The target is an archaeal transcription regulator PadR N-terminal domain-containing protein.

Target sequence: MPRKSSKCTTLLLKSGRVPATVDELFERVFWKSITLATEAKIFFLKLIEMEPDGFPVSRWKEWTERRKLSTGSFYNMLHGLEGAGFIEKREGAWHVSRGFLRELEQMVILYTSLTGYEHRLK

Starting minibinder: QGPLDQATYGRRVLEILELMARALAKGREPAFFRFLLEAARAMREGDEERAERIFRRFEEFLASQ

Computed backbone of the complex, before any changes:
């Protein structure tokens, strides 16, 4: 039975090297485009500034013109951020999502439980 | 106690990512995992004072490594 992924993302970590900076982490989320990774971080920082109001969806054209992004690139950026759980759309605006940290926490809990690693956490 | 506001939450997420990168570069994965679980809980509960203590303590730990 075919299954398609609907609200998920893929984080590709380079073998033998962990990200040393937040910029490198965003590069892993947007591994096919360094420019898109940079724009995603810029957008996320702006979104943080705009909370609690968020970034109105209707202002996408103003942003893309200012950043000189194509419409396609902008939506690819949003889908990557949303898929990784950094942002979510609510009431016509983009907002910081609590999804990424929740998923990361659950992965750590699962990993430590399955491996018996809990006794080594200090 | 109300939930952590969204702007503060977002800034803490970026700090967590930075601390993760630093901890992994120093080979301190177990300490980072414990920090993450403690920080996430404090953030979920909106306990800003406890979150700040948790972040400060972990930063100091990493700086000493």
């Amino acid at each position: 039975m075919p299954r398609k992924s609907s609200k998920c993302t893929t984080l590709l970590l380079k073998s033998g090297r962990v990200p040393a900076t937040v910029d490198e982490l965003f590069e892993r989320v947007f591994w096919k485009s360094i420019t898109l990774a940079t724009e995603a971080k810029i957008f996320f920082l702006k979104l943080i500034e705009m909370e609690p109001d968020g970034f109105p969806v209707s202002r996408w054209k103003e942003w893309t013109e200012r950043r000189k992004l194509s419409t396609g690139s902008f939506y690819n950026m949003l889908h990557g951020l949303e898929g990784a759980g950094f942002i979510e759309k609510r009431e016509g605006a983009w907002h910081v999502s609590r999804g990424f940290l929740r998923e990361l926490e659950q992965m750590v809990i699962l990993y430590t439980s399955l491996t018996g690693y809990e006794h080594r956490l200090k | 106690q109300g939930p952590l506001d969204q702007a503060t939450y977002g800034r803490r997420v970026l700090e967590i990512l930075e601390l993760m990168a630093r901890a992994l570069a120093k080979g301190r994965e177990p300490a980072f995992f414990r920090f993450l679980l403690e920080a996430a809980r404090a953030m979920r509960e909106g306990d800003e004072e406890r979150a700040e203590r948790i972040f400060r303590r972990f930063e100091e730990f990493l700086a000493s490594q």

All structures and mutation effects here are computed predictions rather than measurements.

In the event of V13->E + F33->Y in the binder, predicted affinity falls far below that of the template, the best design so far. In the template, V13 grazes target F86 and F100, while F33 lies against target V108, Y111, Y117 and L121. The candidate has no reliable placement, but a charge and a hydroxyl may be costly in such nonpolar surroundings.

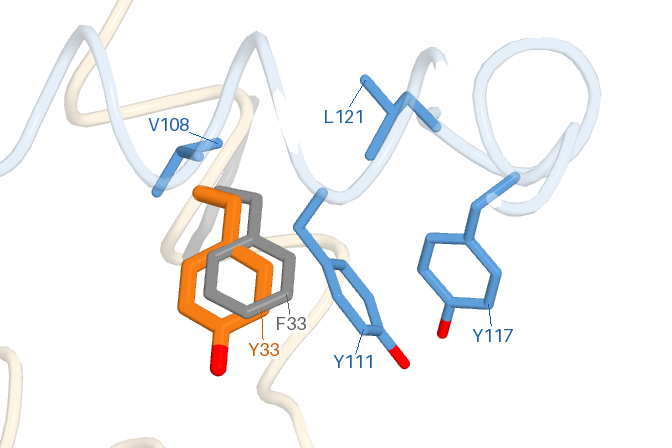
F33->Y overlaid on the template's pose, with the old side chain gray, the new one orange, and target V108, Y111, Y117 and L121 blue. The close-ups each come from a single predicted structure, whose polar contacts are dashed; the text follows the consensus of the predictions, so the two can differ.

With L14->H + R44->N, modelled binding comes out much weaker. L14, on the binder's first helix, rests against target F44, L45 and I48, and R44, on the second, forms a salt bridge with target E105. The candidate's position is uncertain, though histidine is more polar than leucine and asparagine cannot supply arginine's charge.

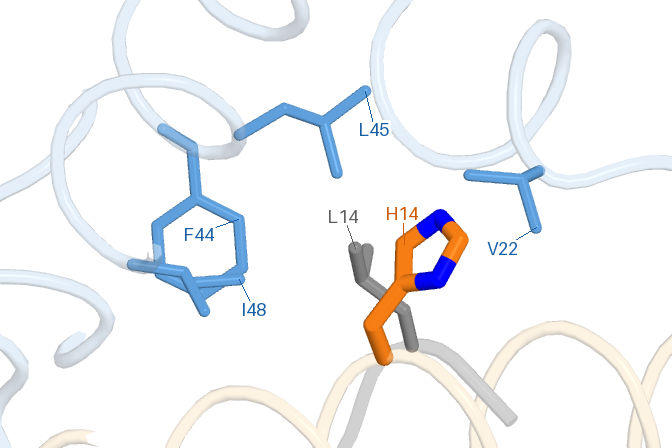
L14->H beside target V22, F44, L45 and I48.

If A40->R + R44->Y is made, the binder is expected to bind far worse. The small A40 sits against target L101 and E105, where arginine may lack room, and tyrosine gives up the salt bridge from position 44. No dependable complex emerges to tell these effects apart.

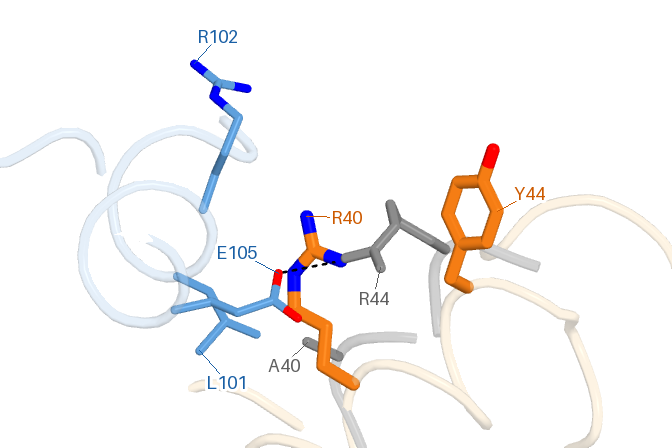
A40->R + R44->Y near target L101, R102 and E105.

In the event of A21->R + L37->F, affinity will probably drop sharply. The template's A21 meets target A20 and T21, and its L37 fits against target V108 and I109. Both replacements are bulkier, so crowding is plausible, although the candidate cannot be placed with confidence.

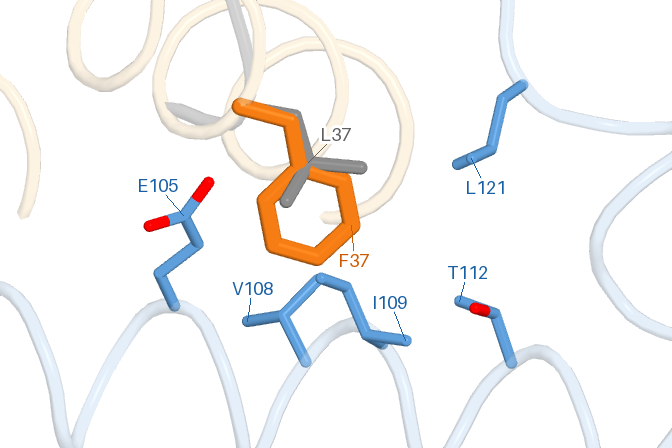
L37->F overlaid on the template's pose, near target V108, I109 and T112.

With Q6->E + A40->L, predicted binding is weaker than for the template. Q6 hydrogen-bonds to target R98 and the backbone of target V96. Glutamate trades these bonds for a salt bridge with target R90, but puts a negative charge beside target E51, which may repel it. L40 keeps alanine's partners, while binder M43 loses target L101.

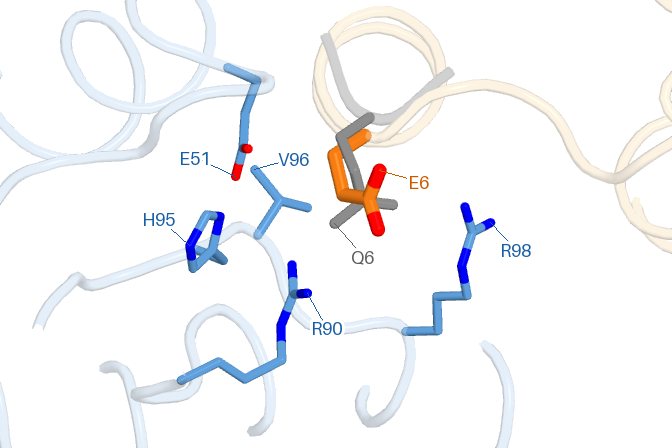
Q6->E among target E51, R90, V96 and R98.

If A25->S + L36->I is made, the binder is predicted to bind better. I36 keeps leucine's contacts with target L104 and V108 and adds target E105. S25 brushes target V18 and A20, where alanine had no steady partner. Binder V13, E18 and M20 also gain contacts, suggesting a closer fit of the first helix, though F33 loses target L121. Both mutations enter the template.

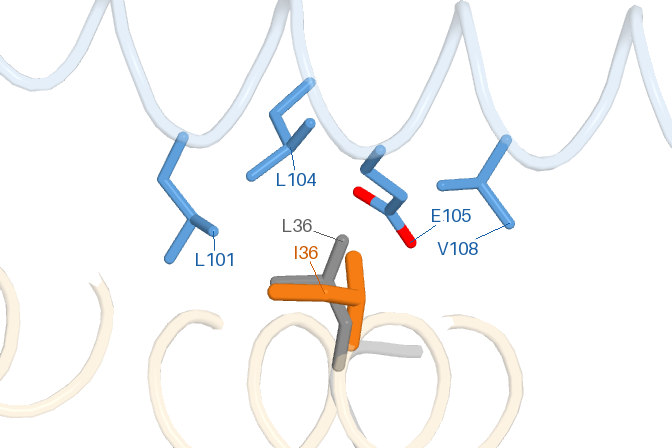
L36->I against target L101, L104, E105 and V108.

In the event of L4->F + F33->R, affinity will probably decrease. Position 4 hydrogen-bonds to target R98 through its backbone, and phenylalanine preserves this. R33 still reaches target V108 and Y111 and picks up L121, but both it and binder P30 lose target Y117. A charged chain may be a poor substitute for a ring on this patch.

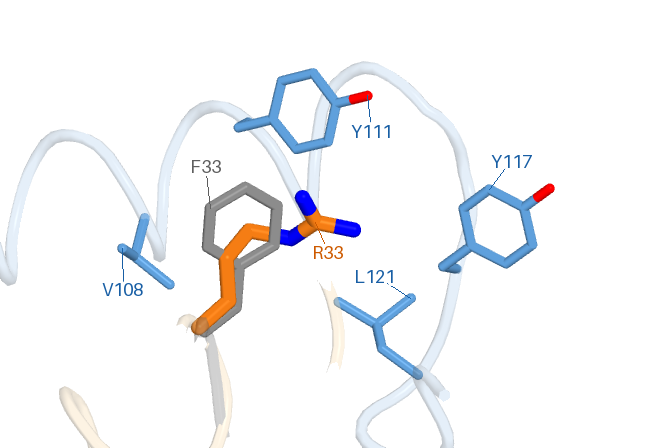
F33->R beside target V108, Y111, Y117 and L121.

With G10->A + L14->V, computed binding comes out weaker. A10 makes firmer contact than glycine, leaning on target I48 and E51. The shorter V14, however, keeps only target I48 and lets go of F44 and L45, while binder V13 and L17 both lose target F86. The first helix appears less well seated.

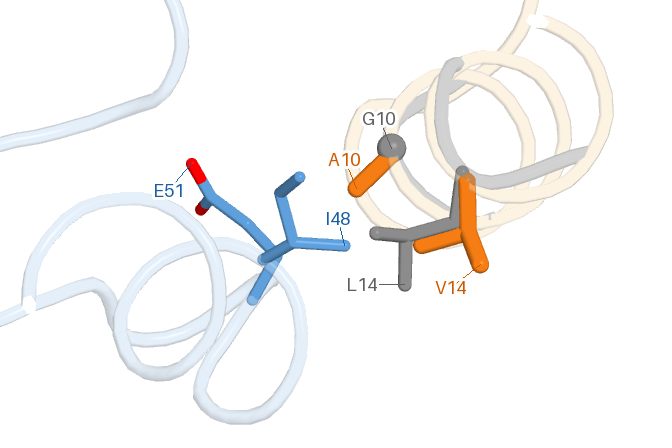
G10->A + L14->V near target I48 and E51, with the old binder overlaid on the new pose.

If D5->N + L14->F is made, the binder should bind about equally well in the prediction. F14 retains target F44 and L45 and exchanges I48 for V22 and K41, so this site seems to accept a larger hydrophobic group. N5 loses only a glancing contact with target R98. The template stays as it is.

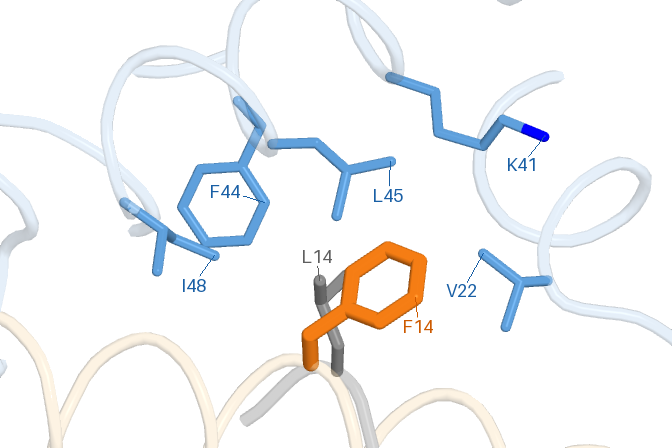
L14->F among target V22, K41, F44, L45 and I48.

In the event of F33->Y + L37->H, predicted affinity decreases. Y33 holds target V108 and Y111 but loses Y117. H37 only skims target E105 and I109, whereas leucine sat firmly on V108 and I109. Both mutations add polarity against a largely nonpolar face of this target helix, which may explain the loss.

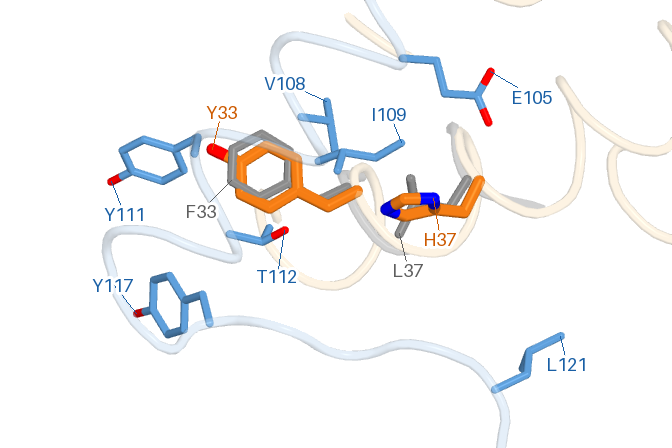
F33->Y + L37->H near target V108, I109, Y111 and Y117.

With Y9->L + R44->Q, modelled binding comes out far weaker. Leucine keeps target V96 and R98, but lacks tyrosine's contact with target L101 and its hydrogen bond to the R98 backbone. The neutral Q44 loses the salt bridge with target E105. Binder L4 and Q6 also lose their hydrogen bonds to target R98, so several polar anchors go at once.

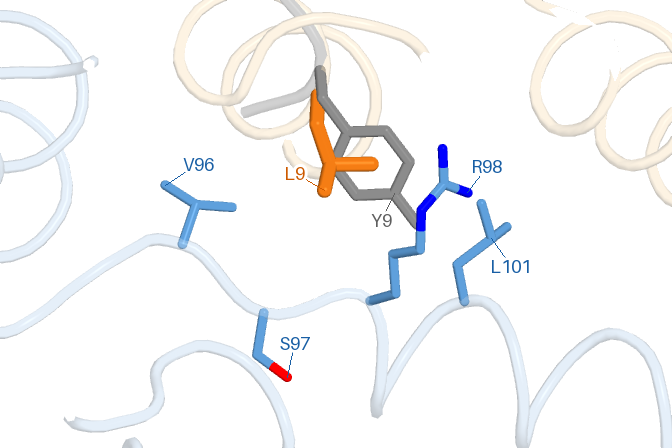
Y9->L beside target V96, S97, R98 and L101.

If G10->W + A21->M is made, the binder is expected to bind much worse. G10 lies just within reach of target F44, I48 and V96, and A21 faces the target loop at A20 and T21. Large side chains here may hold the first helix away from the target, but no trustworthy arrangement is available to confirm it.

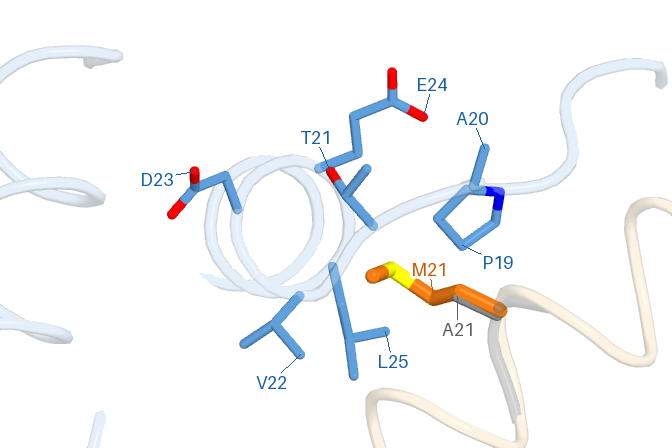
A21->M overlaid on the template's pose, near target A20, T21 and V22.

In the event of Q6->P + L37->S, affinity will probably fall steeply. Proline still touches target E51 but forms neither of glutamine's hydrogen bonds. Serine is small and polar, and gives up leucine's hold on target V108 and I109; binder I36 loses target V108 too. Both helices thus lose contacts, and either could account for the drop.

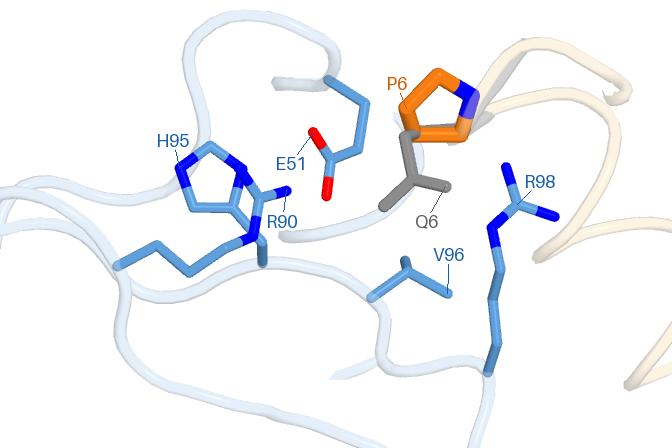
Q6->P near target E51, V96 and R98.

With E18->K + R34->Q, predicted binding is weaker. E18 rests on target V22, which lysine hardly reaches. R34 hydrogen-bonds to the backbone of target L121, while the shorter glutamine finds no lasting partner. These contacts are modest, and the charge changes may also play a part.

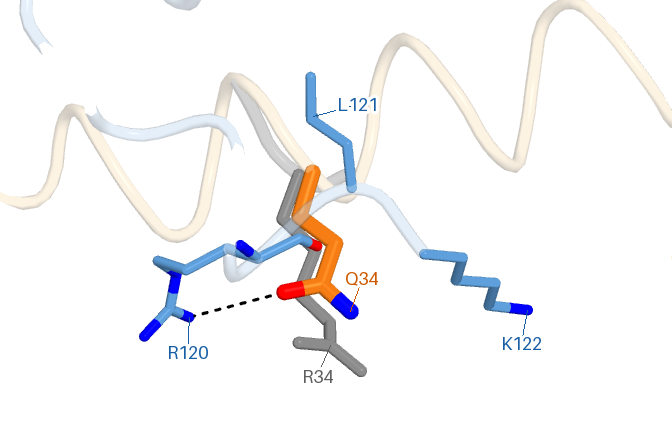
R34->Q near target R120, L121 and K122.

If F33->R + L37->Q is made, the binder is predicted to bind far worse. R33 leaves target Y111 and Y117 for I109 and T112, keeping V108 and hydrogen-bonding to T112. Q37 makes only faint contact with target E105 and I109. The new bond apparently cannot compensate for losing two neighboring hydrophobic side chains.

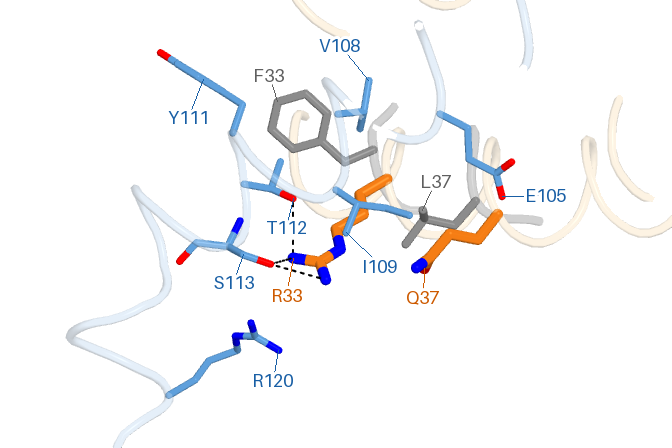
F33->R + L37->Q near target V108, I109, Y111 and T112.

In the event of F33->M + R34->M, affinity will probably stay put. M33 covers target V108, Y111 and L121, though not Y117, and M34 replaces arginine's hydrogen bond with a contact to target K122. A flexible nonpolar chain therefore seems able to stand in for the ring at 33, at least in this pairing. Neither mutation is carried forward.

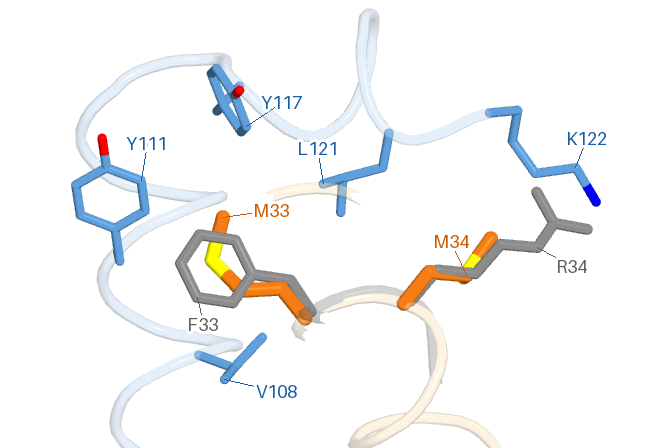
F33->M + R34->M beside target V108, Y111, L121 and K122.

With F32->I + F33->H, computed binding comes out weaker. I32 loses a light touch on target L104. H33 keeps all of phenylalanine's partners and adds target T112, so its contacts alone do not explain the result. Its polarity may matter, as may the contacts lost by binder V13, M20 and P30.

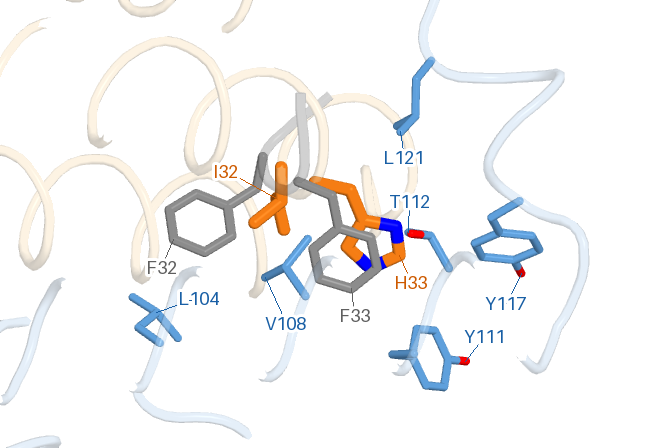
F32->I + F33->H near target L104, V108, Y111 and Y117.

If Q6->L + P30->D is made, the binder is expected to bind better. L6 gives up glutamine's hydrogen bonds and instead lies against target E51, V96 and R98, probably using the nonpolar stems of the two charged residues. Binder P3 gains target R98, and Y9 gains target S97 and a hydrogen bond to the L101 backbone. D30 loses proline's contact with target Y117 and just brushes L121. The two effects cannot be separated, and both mutations join the template.

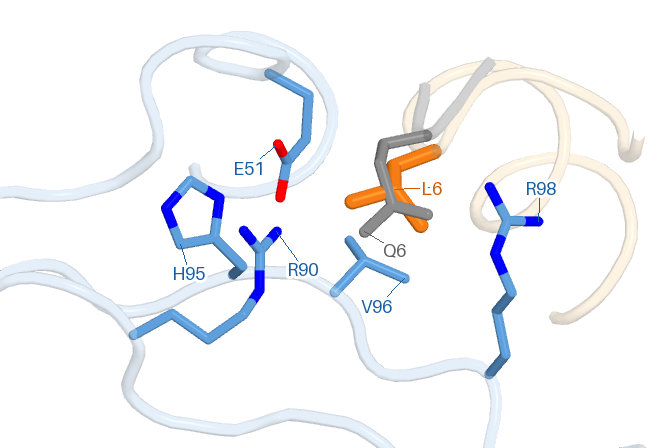
Q6->L among target E51, R90, V96 and R98.

The best design overall carries Q6->L + A25->S + P30->D + L36->I. Its interface is modelled with confidence, and its predicted binding is far stronger than the starting binder's.

Final sequence: QGPLDLATYGRRVLEILELMARALSKGREDAFFRFILEAARAMREGDEERAERIFRRFEEFLASQ

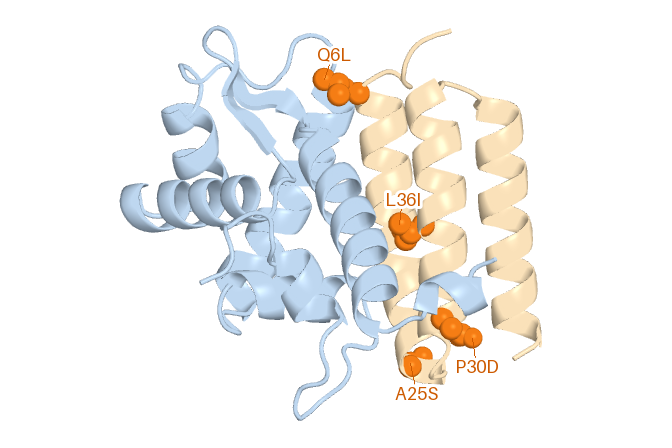
The final complex, with the target pale blue, the binder pale orange and the side chains that differ from the start as orange spheres.

For this target, the predictions favor two helices with mainly hydrophobic faces, though paired mutations make each position's preference an inference. On the binder's first helix, they favor leucine at 6, tyrosine at 9 to hydrogen-bond with the backbone of target R98 and L101, and leucine or phenylalanine at 14 against target F44 and L45. Binder V13 and L17 cover target F86 and F100, with the untested L17 also reaching V22, L25 and F26. On the second helix, they favor phenylalanine or methionine at 33, isoleucine at 36 and leucine at 37, all gathered around target V108, and arginine at 44 to pair with target E105.

The predictions favor keeping binder positions 10, 21 and 40 small. They disfavor polar or charged side chains at 13, 14, 33 and 37, a shorter chain at 14, a bulky ring at 37, glutamate or proline at 6, and loss of the positive charge at 44.